# Minibinder substitutions against a Bacillota DNA alkylation repair protein

The target was a DNA alkylation repair protein from Bacillota, possibly a single domain of it.

Target sequence: SVFIREAKKSKSIDWQLLNECWNNDYREFQYFVCDYLKALQKFLVFDDIDKIRPFIKTKQWWDTIDSLDTVIGNINDLRVDDLMLEWSVSDDIWFRRIAINHQRGRKDKTDTVLLEKILINNLNNNEFFINKAIGWVLRDYSKTNTDWVKNFIAKYKPGLSTLSIREASKYLE

The starting design was a helical minibinder of 81 residues: MSEFERVFEELMRGARPNAESMEEGVERTRARLAERGLEFDIDAVMDLLLEAVQRRVPPGQLPEKNAALNAVYHALEAEQR

Backbone model:
């Protein structure tokens, strides 16, 4: 869109535009906010997370949350790790889902110590969207490190939901 | 799209996405699939319910549908066991 091209040229994010779009009743405007932030991800800094929180805390459903998880996770700031660990125990399941998924796609650069801590914080859970996220992130990472995922499932099986195991195991042989 | 997905979409047309309408839609889908000898797949049903909620529910009301979705999910899991 013209807005994304203009923001890339200026190397700055139009937060007023994003808030106006987010407040619209049509879902496509929330999708635009997510697409804009993905396109401008490399210009985001840690302090911008406070400006993104309204897009996580309101109008929550997996479609927008899953578009924002790596946007936040890929902010180049060492404080992100501690924030994701904090979010992994939030009362709001959508912050927890972002924490679970924020490393998705990192392949061999995945911090497995952090991943294990976040997933442990979400074991023994009845929330569909949390158990699905656990399954999804494990399935994704199994494409890089099958043995780690097999070992994680074996070690923590009593705390993993059948949904999480089923999803995680789709590519394990 | 599979015949299962087409039948599910038809049964959910006009349904309001809350715990009661989701459960009714699932039961109708189960009955229709059984009549045709088709296999019931909980994961496919849940994916369709998630998408139906997304399409029909105004953005400001999406978070409040989580409780109904969880109720349907747990009922389906208990039946499958």
């Amino acid at each position: 869109s013209v807005f994304i091209r203009e923001a890339k040229k200026s190397k700055s994010i139009d937060w007023q535009l994003l808030n106006e779009c987010w407040n619209n009743d049509y879902r496509e405007f929330q999708y635009f906010v997510c697409d804009y932030l993905k396109a401008l991800q490399k210009f985001l800094v840690f302090d911008d997370i406070d400006k993104i929180r309204p897009f996580i805390k309101t109008k929550q459903w997996w479609d927008t949350i899953d578009s924002l998880d790596t946007v936040i996770g890929n902010i180049n700031d060492l404080r992100v790790d501690d924030l994701m660990l904090e979010w992994s125990v939030s009362d709001d399941i959508w912050f927890r889902r972002i924490a679970i998924n924020h490393q998705r796609g990192r392949k061999d650069k995945t911090d497995t110590v952090l991943l294990e801590k976040i997933l442990i914080n979400n074991l023994n859970n009845n929330e569909f969207f949390i158990n699905k996220a656990i399954g999804w992130v494990l399935r994704d990472y199994s494409k890089t490190n099958t043995d780690w995922v097999k070992n994680f499932i074996a070690k923590y099986k009593p705390g993993l939901s059948t949904l999480s195991i089923r999803e995680a195991s789709k590519y394990l042989e | 799209m599979s015949e299962f997905e087409r039948v599910f979409e038809e049964l959910m047309r006009g349904a309001r996405p809350n715990a009661e309408s989701m459960e009714e839609g699932v039961e109708r889908t189960r009955a229709r699939l059984a009549e045709r000898g088709l296999e019931f797949d909980i994961d496919a049903v849940m994916d369709l319910l998630l998408e139906a909620v997304q399409r029909r529910v105004p953005p400001g009301q999406l978070p409040e549908k989580n409780a109904a979705l969880n109720a349907v999910y747990h009922a389906l899991e208990a039946e499958q066991r």

The target site included the aromatics Trp61, Trp62, Phe128 and Phe129, with charged residues such as Arg27, Asp63, Glu127, Lys132 and Arg166 nearby. The binder met it with helices 3 and 4. All structures were modeled, and the effects on binding are predictions that no experiment has checked. Each candidate was built from the running best and compared with it.

## 1. K65M+N66R

K65M+N66R ranked better than the starting design and became the running best. On binder helix 4, Met65 lay against target Trp61 as lysine had, but without the charge. Asn66 had hydrogen-bonded to target Glu127 and touched Phe129. Arg66 formed a salt bridge with Glu127, kept Phe129 and also reached Ile93 and Trp94. A long cationic side chain plausibly suited this mix of acidic and nonpolar neighbors, although either substitution could have supplied the gain.

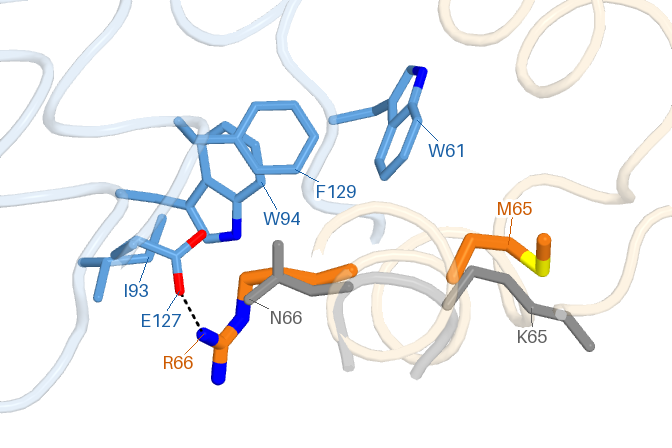
K65M+N66R near target Trp61, Ile93, Trp94, Glu127 and Phe129, with old side chains gray, new ones orange and target residues blue. Each close-up shows one of several predicted models, with close polar atoms joined by dashes; the text follows the consensus of the predictions, so the two can differ.

## 2. L62Y+L69R

L62Y+L69R gave a large predicted loss. Both leucines sat on binder helix 4, Leu62 against target Arg27 and Trp61, and Leu69 against Trp61, Phe128 and Phe129. The candidate could not be placed reliably, so its contacts were unknown. A bulky ring may have fitted poorly, or a charge among the aromatics may have been costly.

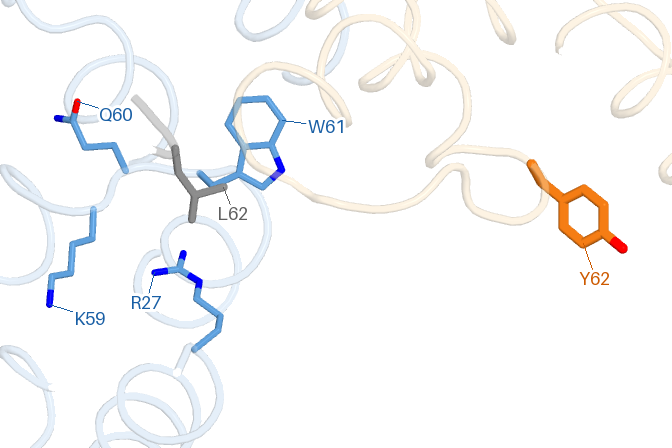
L62Y laid onto the earlier design's pose, with target Arg27, Lys59, Gln60 and Trp61.

## 3. Q54N+P63A

Q54N+P63A ranked worse. Gln54, on binder helix 3, had contacted target Trp61, Trp62 and Asp63. The shorter asparagine hydrogen-bonded to Arg27 and Asp63 but left Trp61. On helix 4, Ala63 lost the proline's contact with target Lys59 and Gln60. The new polar bonds apparently did not repay the lost packing.

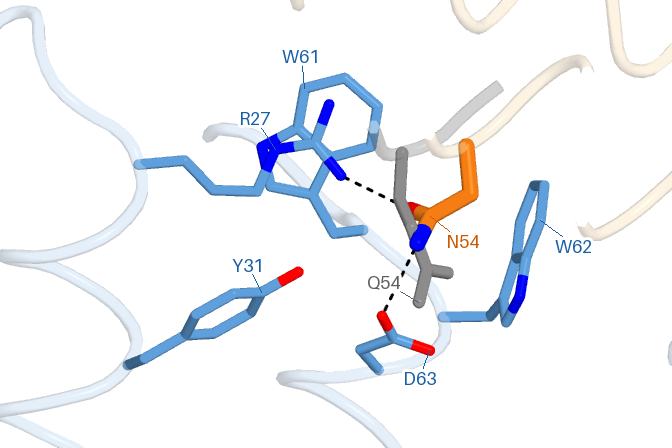
Q54N with target Arg27, Tyr31, Trp61, Trp62 and Asp63.

## 4. L50Q+E51R

L50Q+E51R left the ranking essentially unchanged and was not kept. Leu50, on binder helix 3, had nestled among target Trp61, Trp62, Phe128 and Phe129. Glutamine retained Trp62, Phe129 and a backbone hydrogen bond to Trp61, but no longer rested against Trp61 or Phe128. Arg51 reached Trp62, where glutamate had made no steady contact, so a loss and a gain may have canceled.

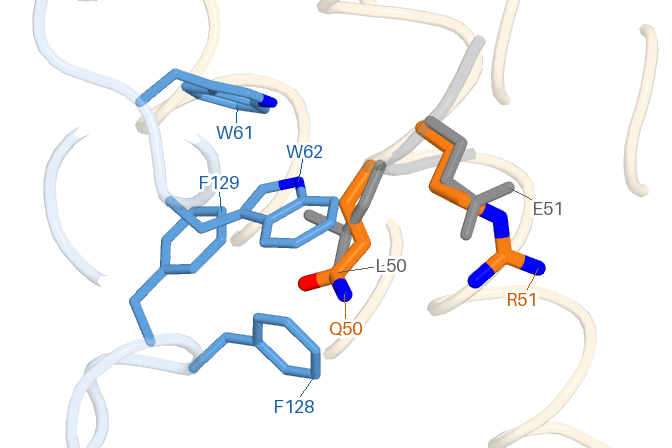
L50Q+E51R with target Trp61, Trp62, Phe128 and Phe129.

## 5. E23L

E23L was expected to enhance affinity and joined the running best. Position 23 lay on binder helix 2, and neither residue made lasting contact with the target. The contacts did not explain the gain, though an effect on the binder's own fold or charge was possible.

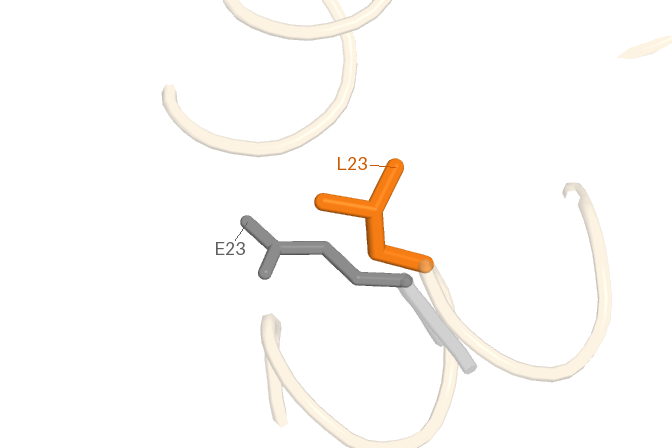
E23L, with no target residue close enough to be drawn.

## 6. L62P+H74F

L62P+H74F ranked far worse. Proline at binder position 62 gave up the leucine's contacts with target Arg27 and Trp61 and, lacking a backbone NH, may have strained helix 4. Farther along that helix, Phe74 still touched target Asn126 but could not reproduce the histidine's hydrogen bond to its backbone.

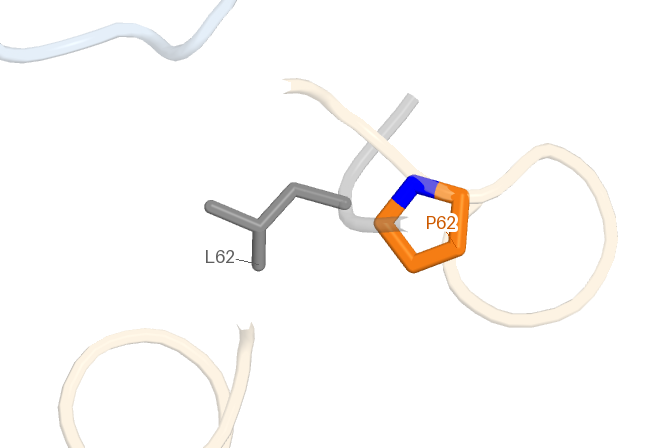
L62P, with the old binder laid onto the new pose and no target residue near enough to be drawn.

## 7. L50V+P63G

L50V+P63G was expected to reduce affinity. Binder Val50 reached the same target aromatics as leucine, whereas Gly63 lost Lys59 and Gln60. The contacts pointed toward glycine, which has no side chain and loosens the backbone, but valine's smaller size and weaker helix preference could also have mattered.

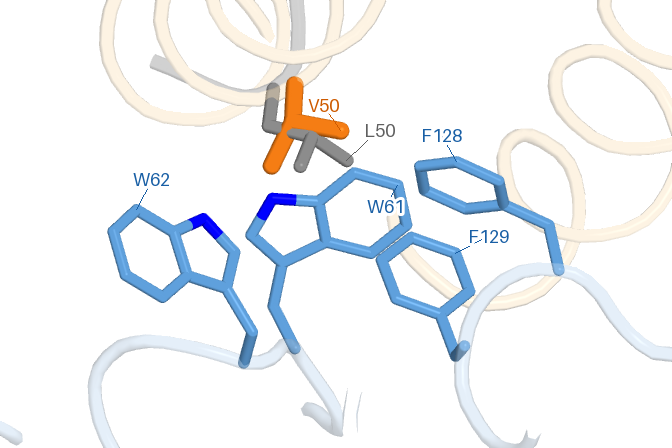
L50V with target Trp61, Trp62, Phe128 and Phe129.

## 8. V53A+P59Q

V53A+P59Q brought a predicted loss. On binder helix 3, Ala53 only grazed target Trp61, which valine had rested against. Pro59, on helix 4, had fitted against target Asp25, Arg27, Gln30 and Lys59. Glutamine hydrogen-bonded to Arg27, Gln30 and the Asp25 backbone, but stayed packed only against Arg27. Binder Leu50 also lost contact with Trp61 and Trp62, suggesting a looser fit around the tryptophans.

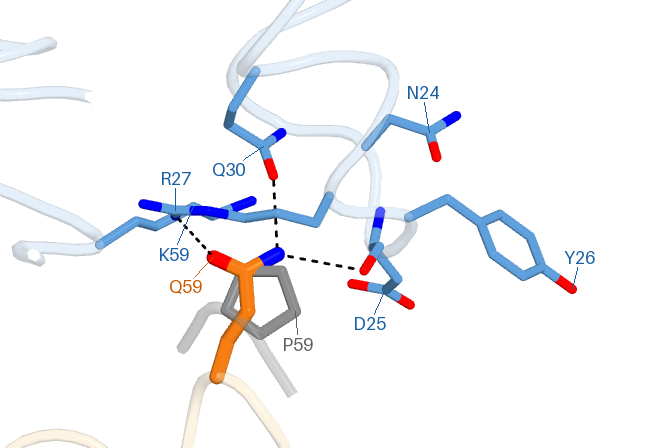
P59Q with target Asn24, Asp25, Tyr26, Arg27, Gln30 and Lys59.

## 9. E51D+Y73L

E51D+Y73L ranked far below the running best. Binder Tyr73, on helix 4, had lain against target Phe128 and Leu163 while hydrogen-bonding to Arg166. Leucine kept the nonpolar contacts but could not make that bond. Asp51 lost only a marginal contact with target Trp62. More distant contacts from binder Leu50 and Pro59 also disappeared, so the missing bond may not have been the whole cause.

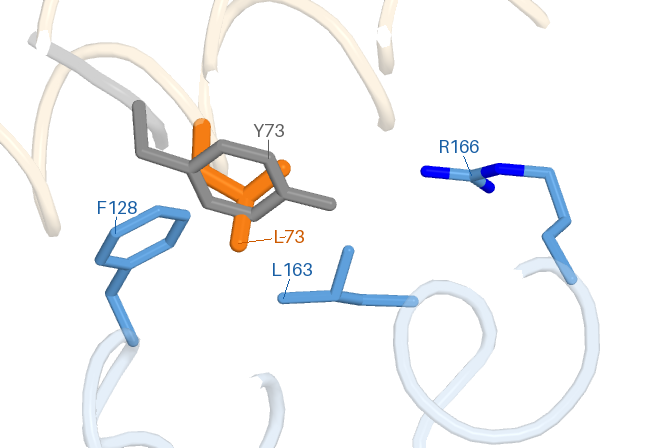
Y73L with target Phe128, Leu163 and Arg166.

## 10. L38I+Q54L

L38I+Q54L gave a predicted gain and was carried forward. In the running best, binder Gln54 had hydrogen-bonded to target Trp62 and touched Asp63. Leucine dropped the bond, kept Asp63 and added contact with Trp61, suggesting that covering the indole ring was worth more than the polar interaction. Position 38, in a binder loop, had no steady target contact before or after, but an indirect contribution could not be excluded.

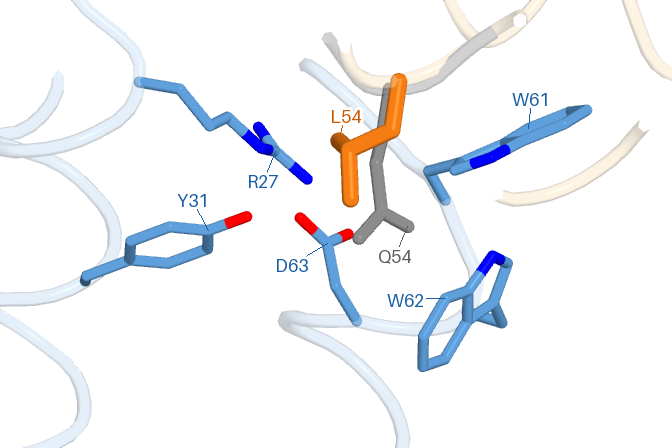
Q54L with target Arg27, Tyr31, Trp61, Trp62 and Asp63.

## 11. L62Q+R66E

L62Q+R66E was expected to reduce affinity sharply. Binder Glu66 hydrogen-bonded to target Trp94 but lost Ile93, Phe129 and the salt bridge with Glu127, whose charge it now shared. Gln62 stayed against target Trp61 and bonded to the Gln60 backbone, but left Arg27. Charge reversal was a plausible cause, though the earlier replacements of Leu62 had also accompanied large losses.

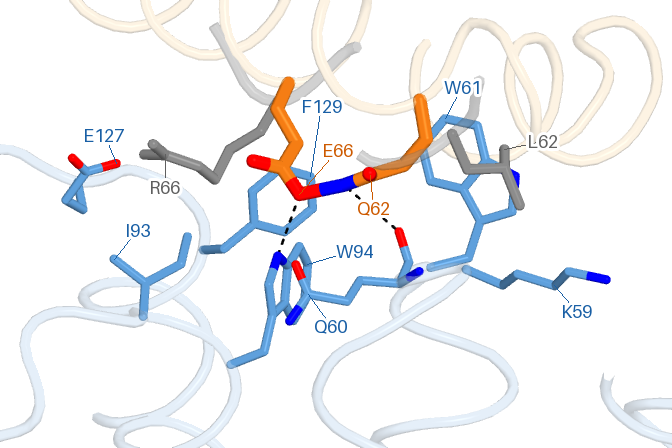
L62Q+R66E with target Lys59, Gln60, Trp61, Ile93, Trp94, Glu127 and Phe129.

## 12. L50R+P63V

L50R+P63V ranked worse. Binder Arg50 no longer packed against target Trp61 or Phe128, and it brought a positive charge close to target Arg97, where repulsion was likely. Val63 merely brushed target Gln60 and missed Lys59. Like alanine and glycine, it failed to reproduce the proline's fit.

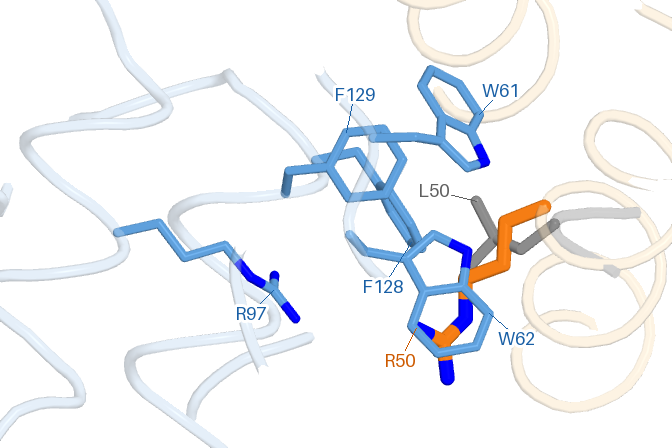
L50R with target Trp61, Trp62, Arg97, Phe128 and Phe129.

## 13. L50A+R66Y

L50A+R66Y produced a predicted loss. The small binder Ala50 touched target Trp62 and Phe129 but no longer packed against Trp61 or Phe128. Tyr66 lay against target Trp94 and Phe129 and hydrogen-bonded to the backbone of Gln60 and Trp62, yet lost Ile93 and Glu127. Those bonds seemingly could not offset both the thinner packing and the missing salt bridge.

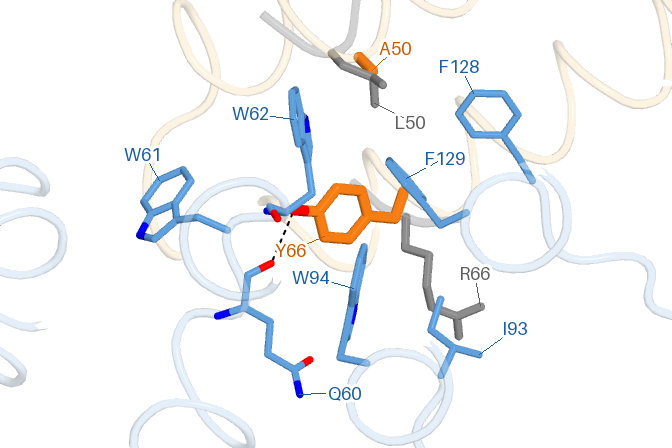
L50A+R66Y with target Gln60, Trp61, Trp62, Ile93, Trp94, Phe128 and Phe129.

## 14. L54I+M65W

L54I+M65W ranked worse. Binder Ile54 kept target Trp61 and Asp63 and added Trp62, while Trp65 touched Trp61 as methionine had. The contacts offered no explanation. Isoleucine's branching near the helix backbone, or tryptophan's rigid bulk, may have been harder to accommodate.

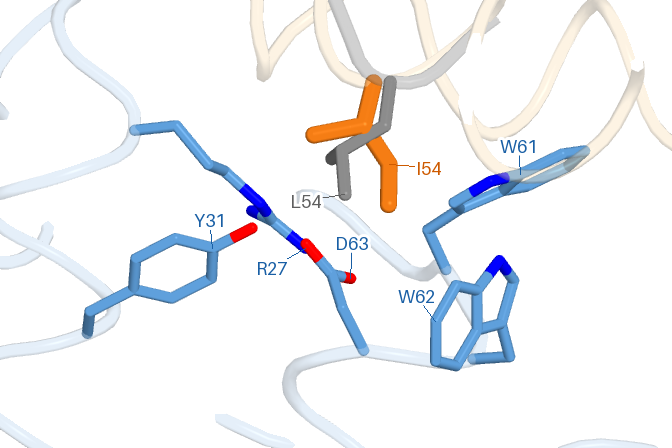
L54I with target Arg27, Tyr31, Trp61, Trp62 and Asp63.

## 15. D43Y+R66Q

D43Y+R66Q was expected to reduce affinity. On binder helix 3, Tyr43 touched target Leu163 and Arg166 and removed a negative charge near Glu167, but gave up the aspartate's salt bridge with Arg166. Binder Asp41 paired with that arginine instead. Gln66 kept target Ile93 and hydrogen-bonded to Trp94, but lost Glu127 and Phe129. Like glutamate and tyrosine, it could not form the salt bridge, which probably contributed.

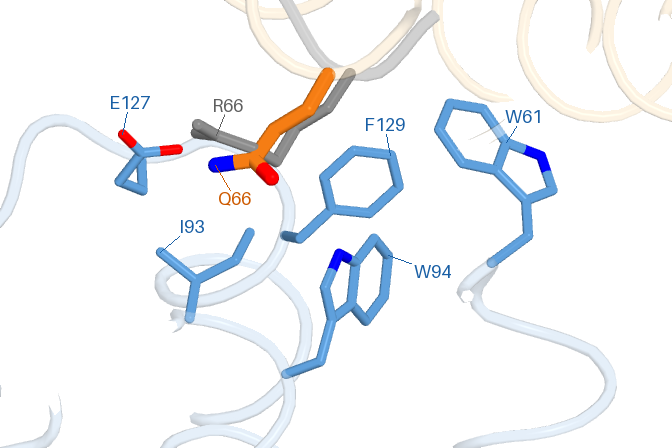
R66Q with target Trp61, Ile93, Trp94, Glu127 and Phe129.

## Overall best and the target's preferences

The overall best was candidate 10, carrying E23L+L38I+Q54L+K65M+N66R. It ranked far better than the starting design, and its interface was modeled with confidence.

Final sequence: MSEFERVFEELMRGARPNAESMLEGVERTRARLAERGIEFDIDAVMDLLLEAVLRRVPPGQLPEMRAALNAVYHALEAEQR

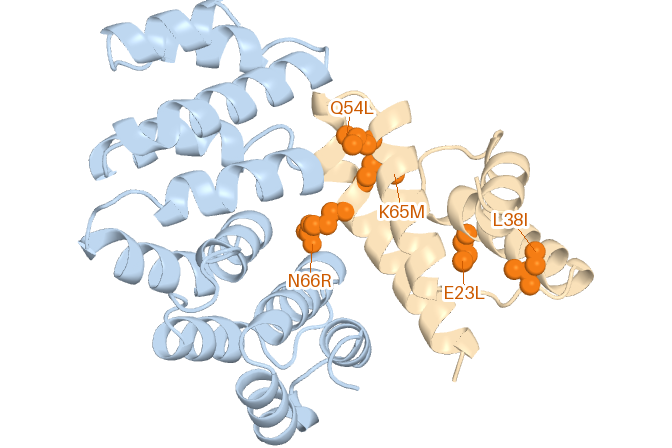
The final complex, with the target pale blue, the binder pale orange and side chains that differ from the start as orange spheres.

The predictions favored aliphatic side chains around target Trp61, supplied by binder Leu50, Val53, Leu54, Leu62, Met65 and Leu69, with Met46, Leu50 and Leu69 also covering Phe128 or Phe129. They favored binder prolines at 59 and 63, against the target surface around Arg27, Lys59 and Gln60. Leu23 helped without touching the target.

The preferred polar contacts were binder Arg66 with target Glu127, Asp43 and Tyr73 with Arg166, and His74 with the Asn126 backbone. Binder Asp47, Asn70 and Glu77 bonded to target Lys132, Glu127 and Thr162, respectively, but were never varied.

Because nearly all substitutions came in pairs, these preferences were inferences. The predictions argued against replacing binder Leu62, Pro63 or Arg66, placing like charges near target Arg97 or Glu127, and trading close nonpolar packing for extra hydrogen bonds.